# Side-chain swaps in a nanobody against a Pseudomonas DUF1795 protein

The target was a DUF1795 domain-containing protein from Pseudomonas: MPAEISQKDGLTLTILPCPSGRPGCILVRLTGTALQAEIASEKNSAGDVPQPLEEFFMLAAQLEEGVTQDWLSEGQDLAFSASKDPFFPEGVFLRIYLGSTSDDDCDWQINGSLLLTPPQIALFAEKLKQI

The starting nanobody, numbered sequentially rather than by an antibody scheme, was: EVQLLESGGGEVQPGGSLRLSCAASGFTLSDYPMSWYRQAPGKQREWVSTIHPLGITLYAESVKGRFTISRDNAKNTLYLQMSSLRAEDTAVYYCAKRKGSGGPRYNEDNYYWGQGTLVTVKP

The two are predicted to dock like this:
Amino acid sequence: MPAEISQKDGLTLTILPCPSGRPGCILVRLTGTALQAEIASEKNSAGDVPQPLEEFFMLAAQLEEGVTQDWLSEGQDLAFSASKDPFFPEGVFLRIYLGSTSDDDCDWQINGSLLLTPPQIALFAEKLKQI
Amino acid sequence: EVQLLESGGGEVQPGGSLRLSCAASGFTLSDYPMSWYRQAPGKQREWVSTIHPLGITLYAESVKGRFTISRDNAKNTLYLQMSSLRAEDTAVYYCAKRKGSGGPRYNEDNYYWGQGTLVTVKP
């Protein structure tokens, strides 16, 4: 089942398994009124120490003031950054980067953001465990 | 066409500092993940650091706390500030941009590379 999270009147982030069934492969969609973007990426994180994607979201739901949580895929085509909103104490500001998959002639990237609540993020993290 | 030109290498004493630069053309540097790699004689290329469009920075454990990756978007230039240099940091340093946005980071065929700039830390 897809994992989905939305800001009211804003963007929706959807994550689901790749149709191929390849382990660790995910499809990531960012959709809005006039936007529909999707990439295939991996749940594996960049860096020397792996960080599961669901762990990033669990930590994002528990952010302390002044703390930023970051996550970057091994292929660097997918990234998330979460921080507390200084003006809305219940708000977590989630920034998202999607870059195109390898394609010689179609090189694009987008950035999006969602203002979310910790309960929304915690539920999304639980759904990610099943993917 | 993508072009990357490294500079700033040289000889330095242990504990010293150097700042490497990588001038990019053919793309907007801030729109893509950018990396530094290094290669010591007789060794495979080793990942050093990455800066991502969201401002996320990552470092290999061996350089964490000593090296800082940054960029100047107005100059379309990537930097690596190296401090507390050690003999084991001696290598040719390469600026790298991925071809497209996917694929394993350790496959050299998936990157555009600069010519490299030599850093020598004297024993």
């Amino acid at each position: 089942m897809p994992a989905e999270i939305s800001q009211k009147d804003g963007l929706t982030l959807t994550i689901l398994p790749c149709p191929s069934g390849r382990p660790g492969c995910i499809l990531v969609r960012l959709t809005g009124t006039a936007l529909q973007a999707e990439i295939a990426s991996e749940k594996n994180s960049a860096g020397d120490v792996p960080q599961p994607l669901e762990e990033f979201f669990m930590l994002a739901a528990q952010l302390e003031e002044g703390v930023t949580q970051d996550w970057l895929s091994e292929g660097q085509d997918l990234a998330f950054s979460a921080s507390k909103d200084p003006f809305f104490p219940e708000g977590v500001f989630l920034r998202i980067y999607l870059g195109s998959t390898s394609d010689d002639d179609c090189d694009w990237q987008i950035n999006g953001s969602l203002l979310l609540t910790p309960p929304q993020i915690a539920l999304f993290a639980e759904k990610l465990k099943q993917i | 066409e993508v072009q990357l030109l490294e500079s700033g290498g040289g000889e330095v004493q242990p504990g010293g500092s150097l700042r490497l630069s990588c001038a990019a053309s053919g793309f907007t540097l801030s729109d893509y993940p950018m990396s530094w790699y290094r290669q010591a004689p007789g060794k495979q290329r080793e990942w050093v650091s990455t800066i991502h469009p969201l401002g996320i920075t990552l470092y290999a454990e061996s350089v964490k706390g000593r090296f800082t990756i940054s960029r100047d978007n107005a100059k379309n230039t990537l930097y690596l500030q190296m401090s507390s240099l050690r003999a084991e940091d001696t290598a040719v340093y390469y600026c790298a941009k991925r071809k497209g946005s996917g694929g394993p980071r350790y496959n050299e065929d998936n990157y555009y590379w600069g010519q490299g700039t030599l850093v020598t830390v004297k024993p």

All structures and binding outcomes here were computed predictions; none was measured experimentally.

1. The first mutant carried P33S in CDR1, where the proline had rested against target Q76. With this swap, engagement with the target was predicted to be enhanced, and the mutant became the best design so far. The serine hydrogen-bonded to Q76, and the backbone of binder D31 gained a bond to target Q109, although contacts with target A79 and S100 were lost. A small hydroxyl probably suited the glutamine's amide better than a proline ring did.

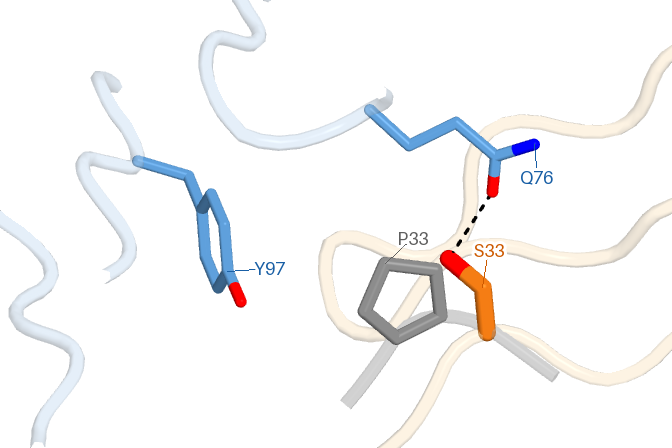
P33S beside target Q76 and Y97, with the old side chain gray, the new one orange and target residues blue. Here and below, any dashes link polar atoms that lie close in one sampled model; the discussion ignores those that don't recur across predictions.

2. L58E changed a CDR2 leucine that lay against target A46 and L72. This variant was modelled as a far weaker binder than the best design so far. It could not be placed reliably on the target, but the likely trouble was a carboxylate forced to shed water against two nonpolar side chains.

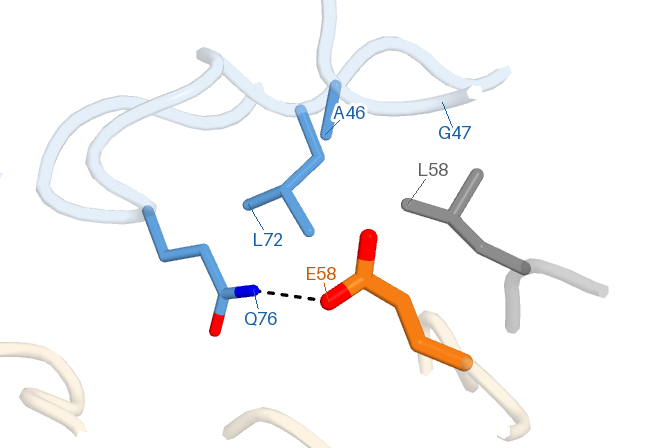
L58E with target A46, G47, L72 and Q76.

3. This mutant combined D31E, S33T, P104S and N107D. Binder D31 had bonded through its backbone to target Q109 and binder S33 to target Q76, while the two CDR3 residues had no lasting contacts. The predicted consequence was greatly weakened binding. No trustworthy pose emerged. Threonine's extra methyl may have crowded Q76, but the four swaps could not be judged separately.

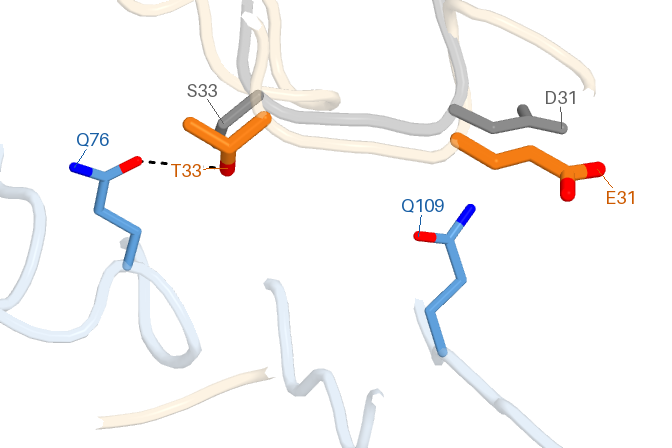
D31E and S33T with target Q76 and Q109.

4. S101P and R105S came together in CDR3. Binder S101 had bonded to the backbones of target D77 and S100 and touched G99 and C106; binder R105 had leaned on target E74. The expected effect on affinity was detrimental, and the P33S design stayed ahead. The proline lay against target D107, W108 and Q109, the new serine found no stable partner, and framework W47 and E61 lost their holds on target G47 and D48. I suspect the loop's different seating pulled the framework away.

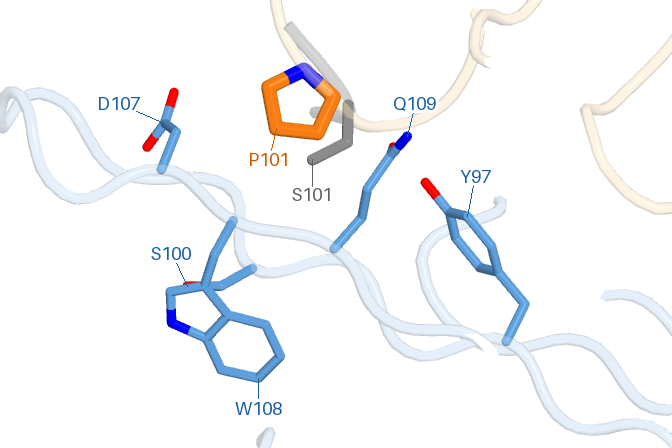
S101P near target Y97, S100, D107, W108 and Q109, with the old binder laid onto the new pose.

5. Next, S101P and R105S were joined by D31E and E108P. Binder S101 had sat among target D77, G99, S100 and C106, R105 against target E74, and D31 at target Q109; binder E108 had no regular partner. On the prediction, I'd call this set a winner by a wide margin, and all four swaps were carried forward. This time P101 nestled against target D77, G99, S100 and C106, its backbone bonding to T101, while binder S105 hydrogen-bonded to target E74 and Q76. Binder K99 and G102 paired backbones with target C106 and G75, respectively, and binder Y32 also settled against C106. Given the previous mutant, D31E, E108P or both apparently let CDR3 seat differently. Neither added a contact of its own, so an effect on loop shape, perhaps from P108, seemed plausible.

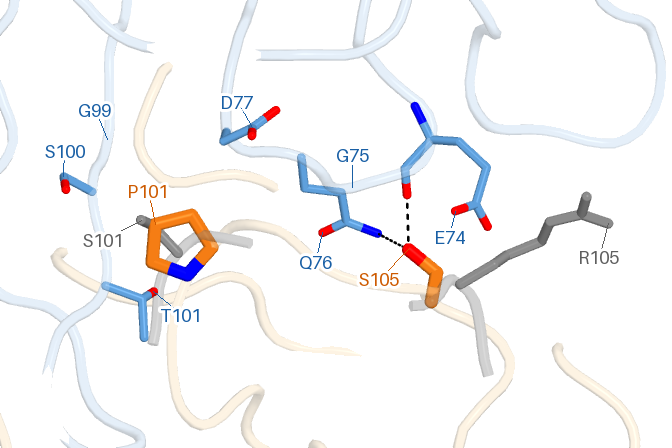
S101P and R105S with target E74 to D77 and G99 to T101.

6. R98Y replaced a CDR3 arginine that hydrogen-bonded to the backbone of target G75. Computed against the best design so far, the outcome was strongly negative for binding. The tyrosine only grazed target D103. Binder K99 lost its salt bridge to target D104 and its backbone bond to C106, and binder Y32 also left C106. The arginine's long, flexible hydrogen-bond donor had probably helped hold the loop in place.

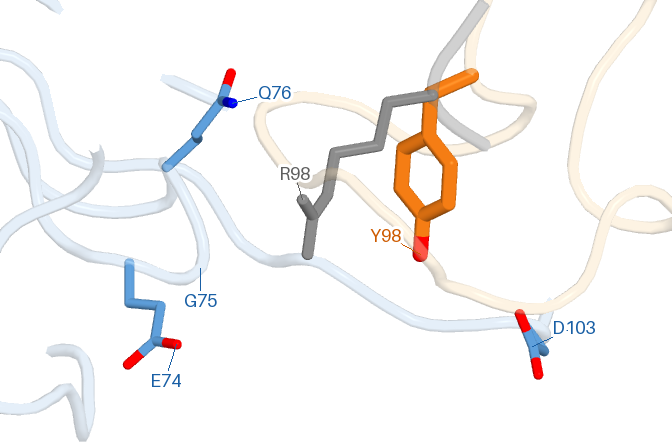
R98Y with target E74, G75, Q76 and D103.

7. T50S removed a methyl group from a CDR2 threonine that just brushed target Q76. Once the binder took on this swap, its engagement was expected to be severely impaired. The complex had no dependable pose, and so slight a contact did not explain the loss. The branched threonine may have supported the nanobody's own binding surface.

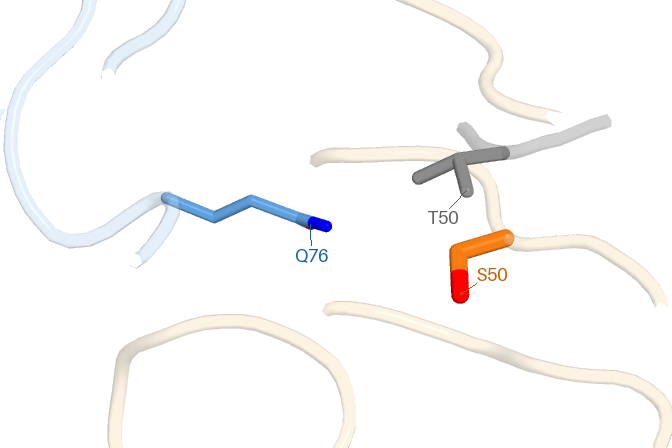
T50S beside target Q76.

8. E31L, P53M, K99H and G102N spanned all three CDRs. Binder E31 had made a backbone bond to target Q109, P53 had touched target Y97, K99 had held target D104 and C106, and G102 had paired with target G75. The variant was predicted to bind far more weakly than the best design so far. Its position on the target was uncertain. Losing the lysine's salt bridge or the glycine's backbone freedom could have mattered, though no swap was isolated.

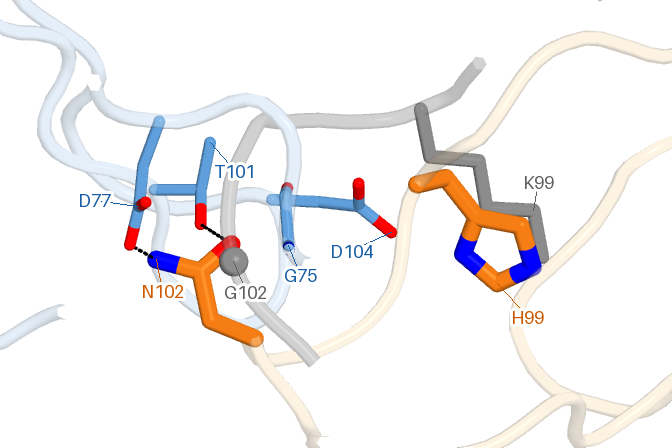
G102N and K99H with target G75, D77, T101 and D104.

9. G103Y put an aromatic ring on a CDR3 glycine that skimmed target E74 and G75. The modelled consequence was much weaker binding. The tyrosine did lie against E74, but binder K99 lost its salt bridge to target D104 and its bond to C106, and binder Y32 came off C106 too. Making room for the ring probably displaced the loop, costing more than the new contact returned.

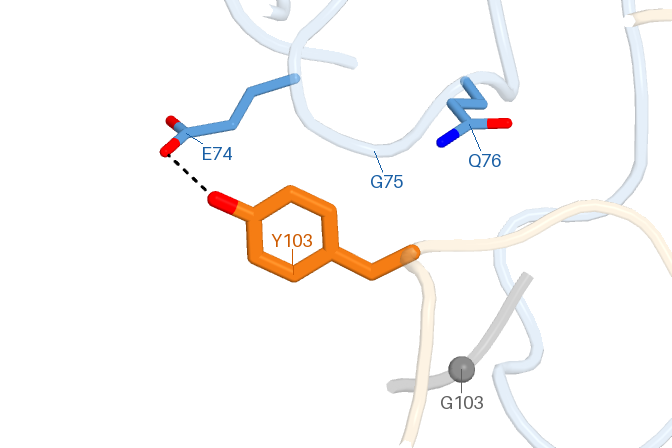
G103Y near target E74, G75 and Q76, with the old binder superposed on the new pose.

10. P104S and N107D were tried as a pair in CDR3, where the proline had only grazed target E74 and the asparagine had no persistent contact. The predicted effect on affinity was beneficial, making this the best design so far. Neither new residue engaged the target more than before, though framework W47 gained a contact with target D48. The contacts explained little, and the loop may simply have sat more comfortably. With these swaps and D31E now accepted, S33T became the main suspect in mutant 3, although the background differed.

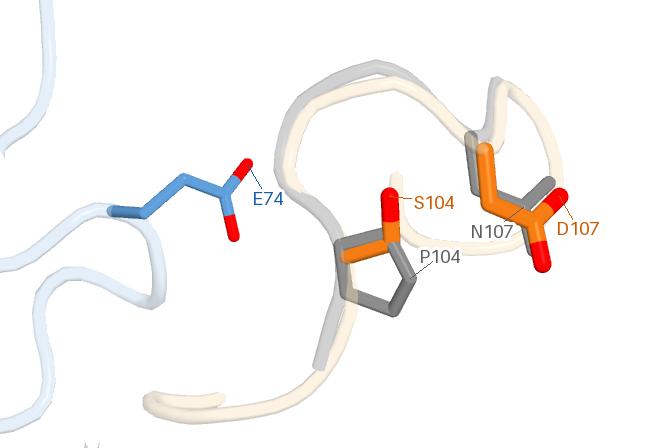
P104S and N107D with target E74.

11. P101M replaced the proline that fitted against target D77, G99, S100 and C106 and bonded through its backbone to T101. I'd call this swap a heavy loser for predicted binding. The methionine lay against target Q76 and D77, while binder Y32 and R98 lost their packing against target C106 and G75, respectively. A long, flexible side chain apparently could not reproduce the compact ring's fit.

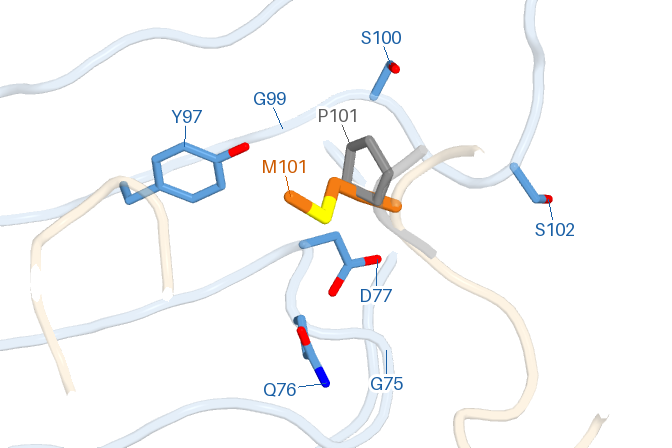
P101M among target G75, Q76, D77, Y97, G99, S100 and S102.

12. G100R and G103S gave side chains to two CDR3 glycines, the first lightly touching target T101, D105 and C106, the second E74 and G75. Relative to the best design so far, the computed outcome was sharply negative. The arginine reached target T101 and the serine brushed G75, but binder Y32 lost its hydrogen bond to target D105, and both Y32 and P101 left target C106. One or both glycines probably allowed a close approach that side chains hindered.

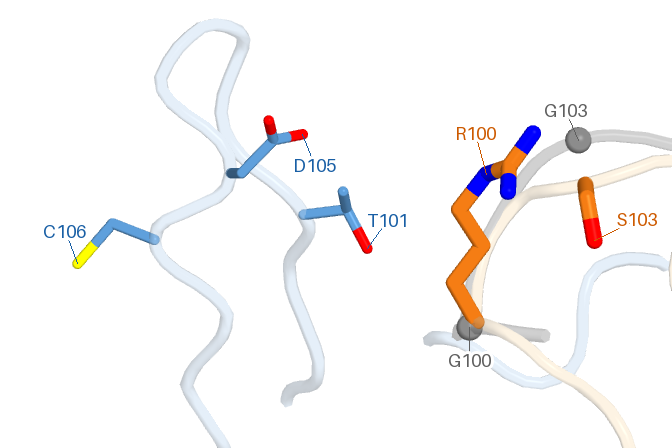
G100R and G103S with target T101, D105 and C106.

13. K97F changed a lysine at the base of CDR3 that had only marginal contact with target D105. With phenylalanine there, engagement was predicted to be badly impaired. The ring found no steady partner, binder Y32 lost its bond to target D105 and its contact with C106, and framework W47 left target G47. The lysine may have offered a useful charge near the aspartate, or braced the neighbouring loops.

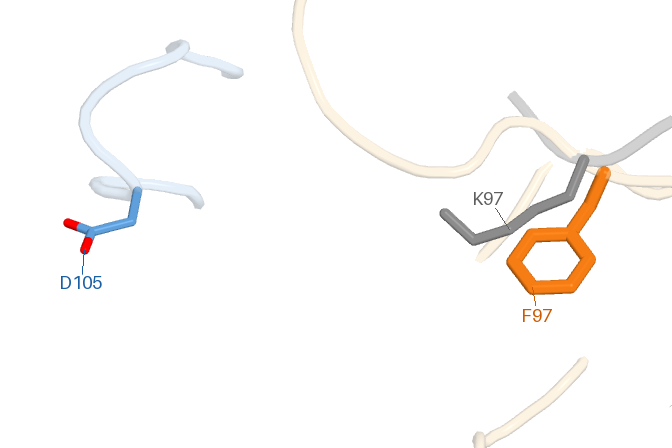
K97F beside target D105.

14. R98T and P101Y altered the arginine that held target G75 and the proline seated against target D77, G99, S100 and C106. This variant was computed to be a much weaker binder than the best design so far. The threonine scarcely reached target Q76, while the tyrosine kept target G99, S100 and T101 and extended to D107, W108 and Q109. The backbone bond to target G75 passed from binder G102 to G103, and binder Y32 lost its bond to target D105 and its packing on C106. That suggested a slipped loop, to which either swap could have contributed.

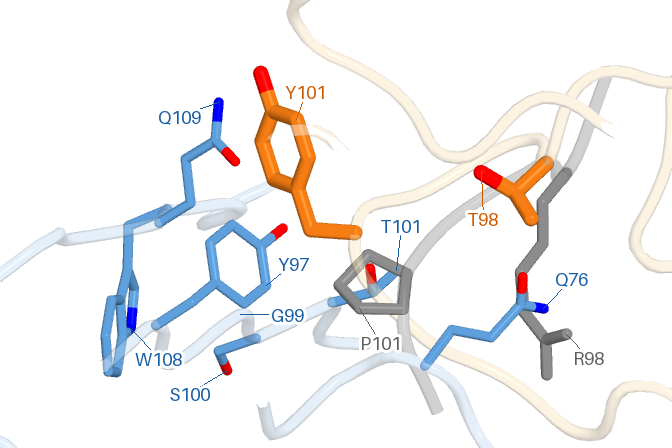
P101Y and R98T with target Q76, Y97, G99 to T101, W108 and Q109.

15. L58I and G100S changed the leucine on target A46 and L72 and the glycine close to target T101, D105 and C106. The expected consequence was greatly weakened binding. Isoleucine kept both of the leucine's partners, whereas the serine merely brushed T101. Binder P101 lost its backbone bond to that threonine, and binder Y32 left target C106. These losses hinted at G100S, though a cost from isoleucine's branching could not be excluded.

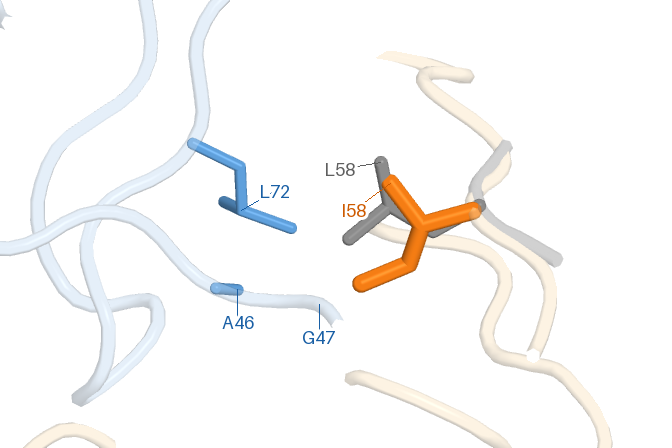
L58I with target A46, G47 and L72.

16. Y32L, S33G, L58Y and S104K came together. Binder Y32 had engaged target D105 and C106, S33 had bonded to target Q76, L58 had covered target A46 and L72, and S104 had skimmed target E74. The modelled effect on affinity was severely detrimental. No reliable pose was found, so I could only guess that removing the CDR1 hydroxyls, crowding the leucine's site, or both were responsible.

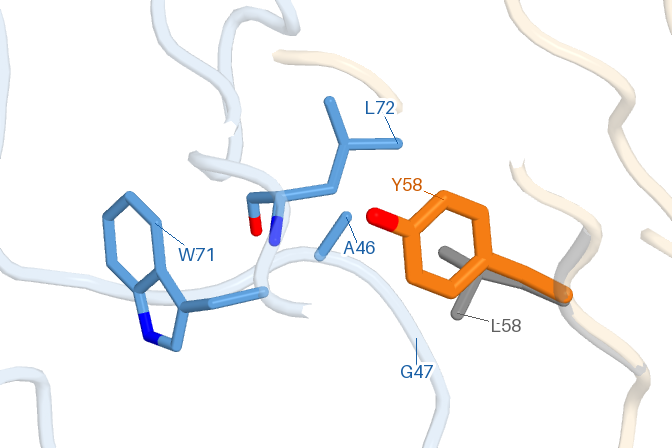
L58Y near target A46, G47, W71 and L72, with the variant laid onto the earlier design's pose.

The best design overall was mutant 10, carrying D31E, P33S, S101P, P104S, R105S, N107D and E108P. It was predicted to bind far better than the starting nanobody, with a confidently modelled interface.

Its sequence was: EVQLLESGGGEVQPGGSLRLSCAASGFTLSEYSMSWYRQAPGKQREWVSTIHPLGITLYAESVKGRFTISRDNAKNTLYLQMSSLRAEDTAVYYCAKRKGPGGSSYDPDNYYWGQGTLVTVKP

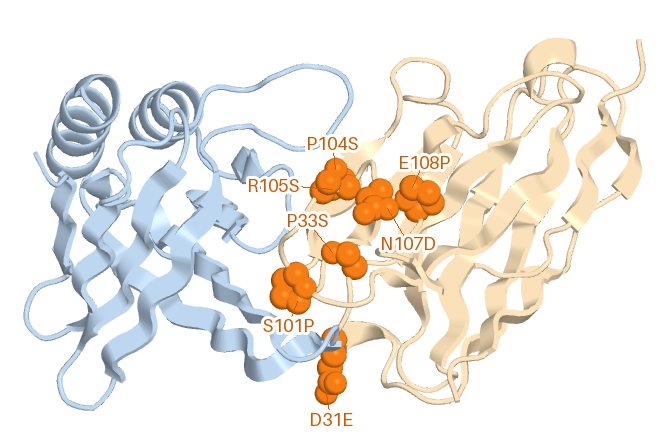
The whole final complex, with the target pale blue, the binder pale orange and side chains that differ from the start as orange spheres.

Taken together, the predictions favored a binder with nonpolar packing from CDR2 and a closely fitted CDR3. In CDR2, L58 covered target A46 and L72, where glutamate fared very poorly. Binder H52, P53 and L54 gathered around target Y97, though none was tested alone, and framework W47 and E61 held the target loop from G47 to V49. In CDR1, the favored residues were a small hydrogen-bonding serine at 33, facing target Q76, and a tyrosine at 32, against target D105 and C106. That C106 contact disappeared in many of the weakest mutants.

In CDR3, the predictions favored lysine at 97, arginine at 98 for the backbone of target G75, and lysine at 99 beside target D104. They also favored a compact proline at 101 and a serine at 105 for target E74, a pair that helped only when accompanied by D31E and E108P. Binder glycines 100, 102 and 103 seemed best left alone, as did T50. The changes to avoid were chiefly bulky side chains in CDR3, which sometimes won a local contact but disturbed the fit around them.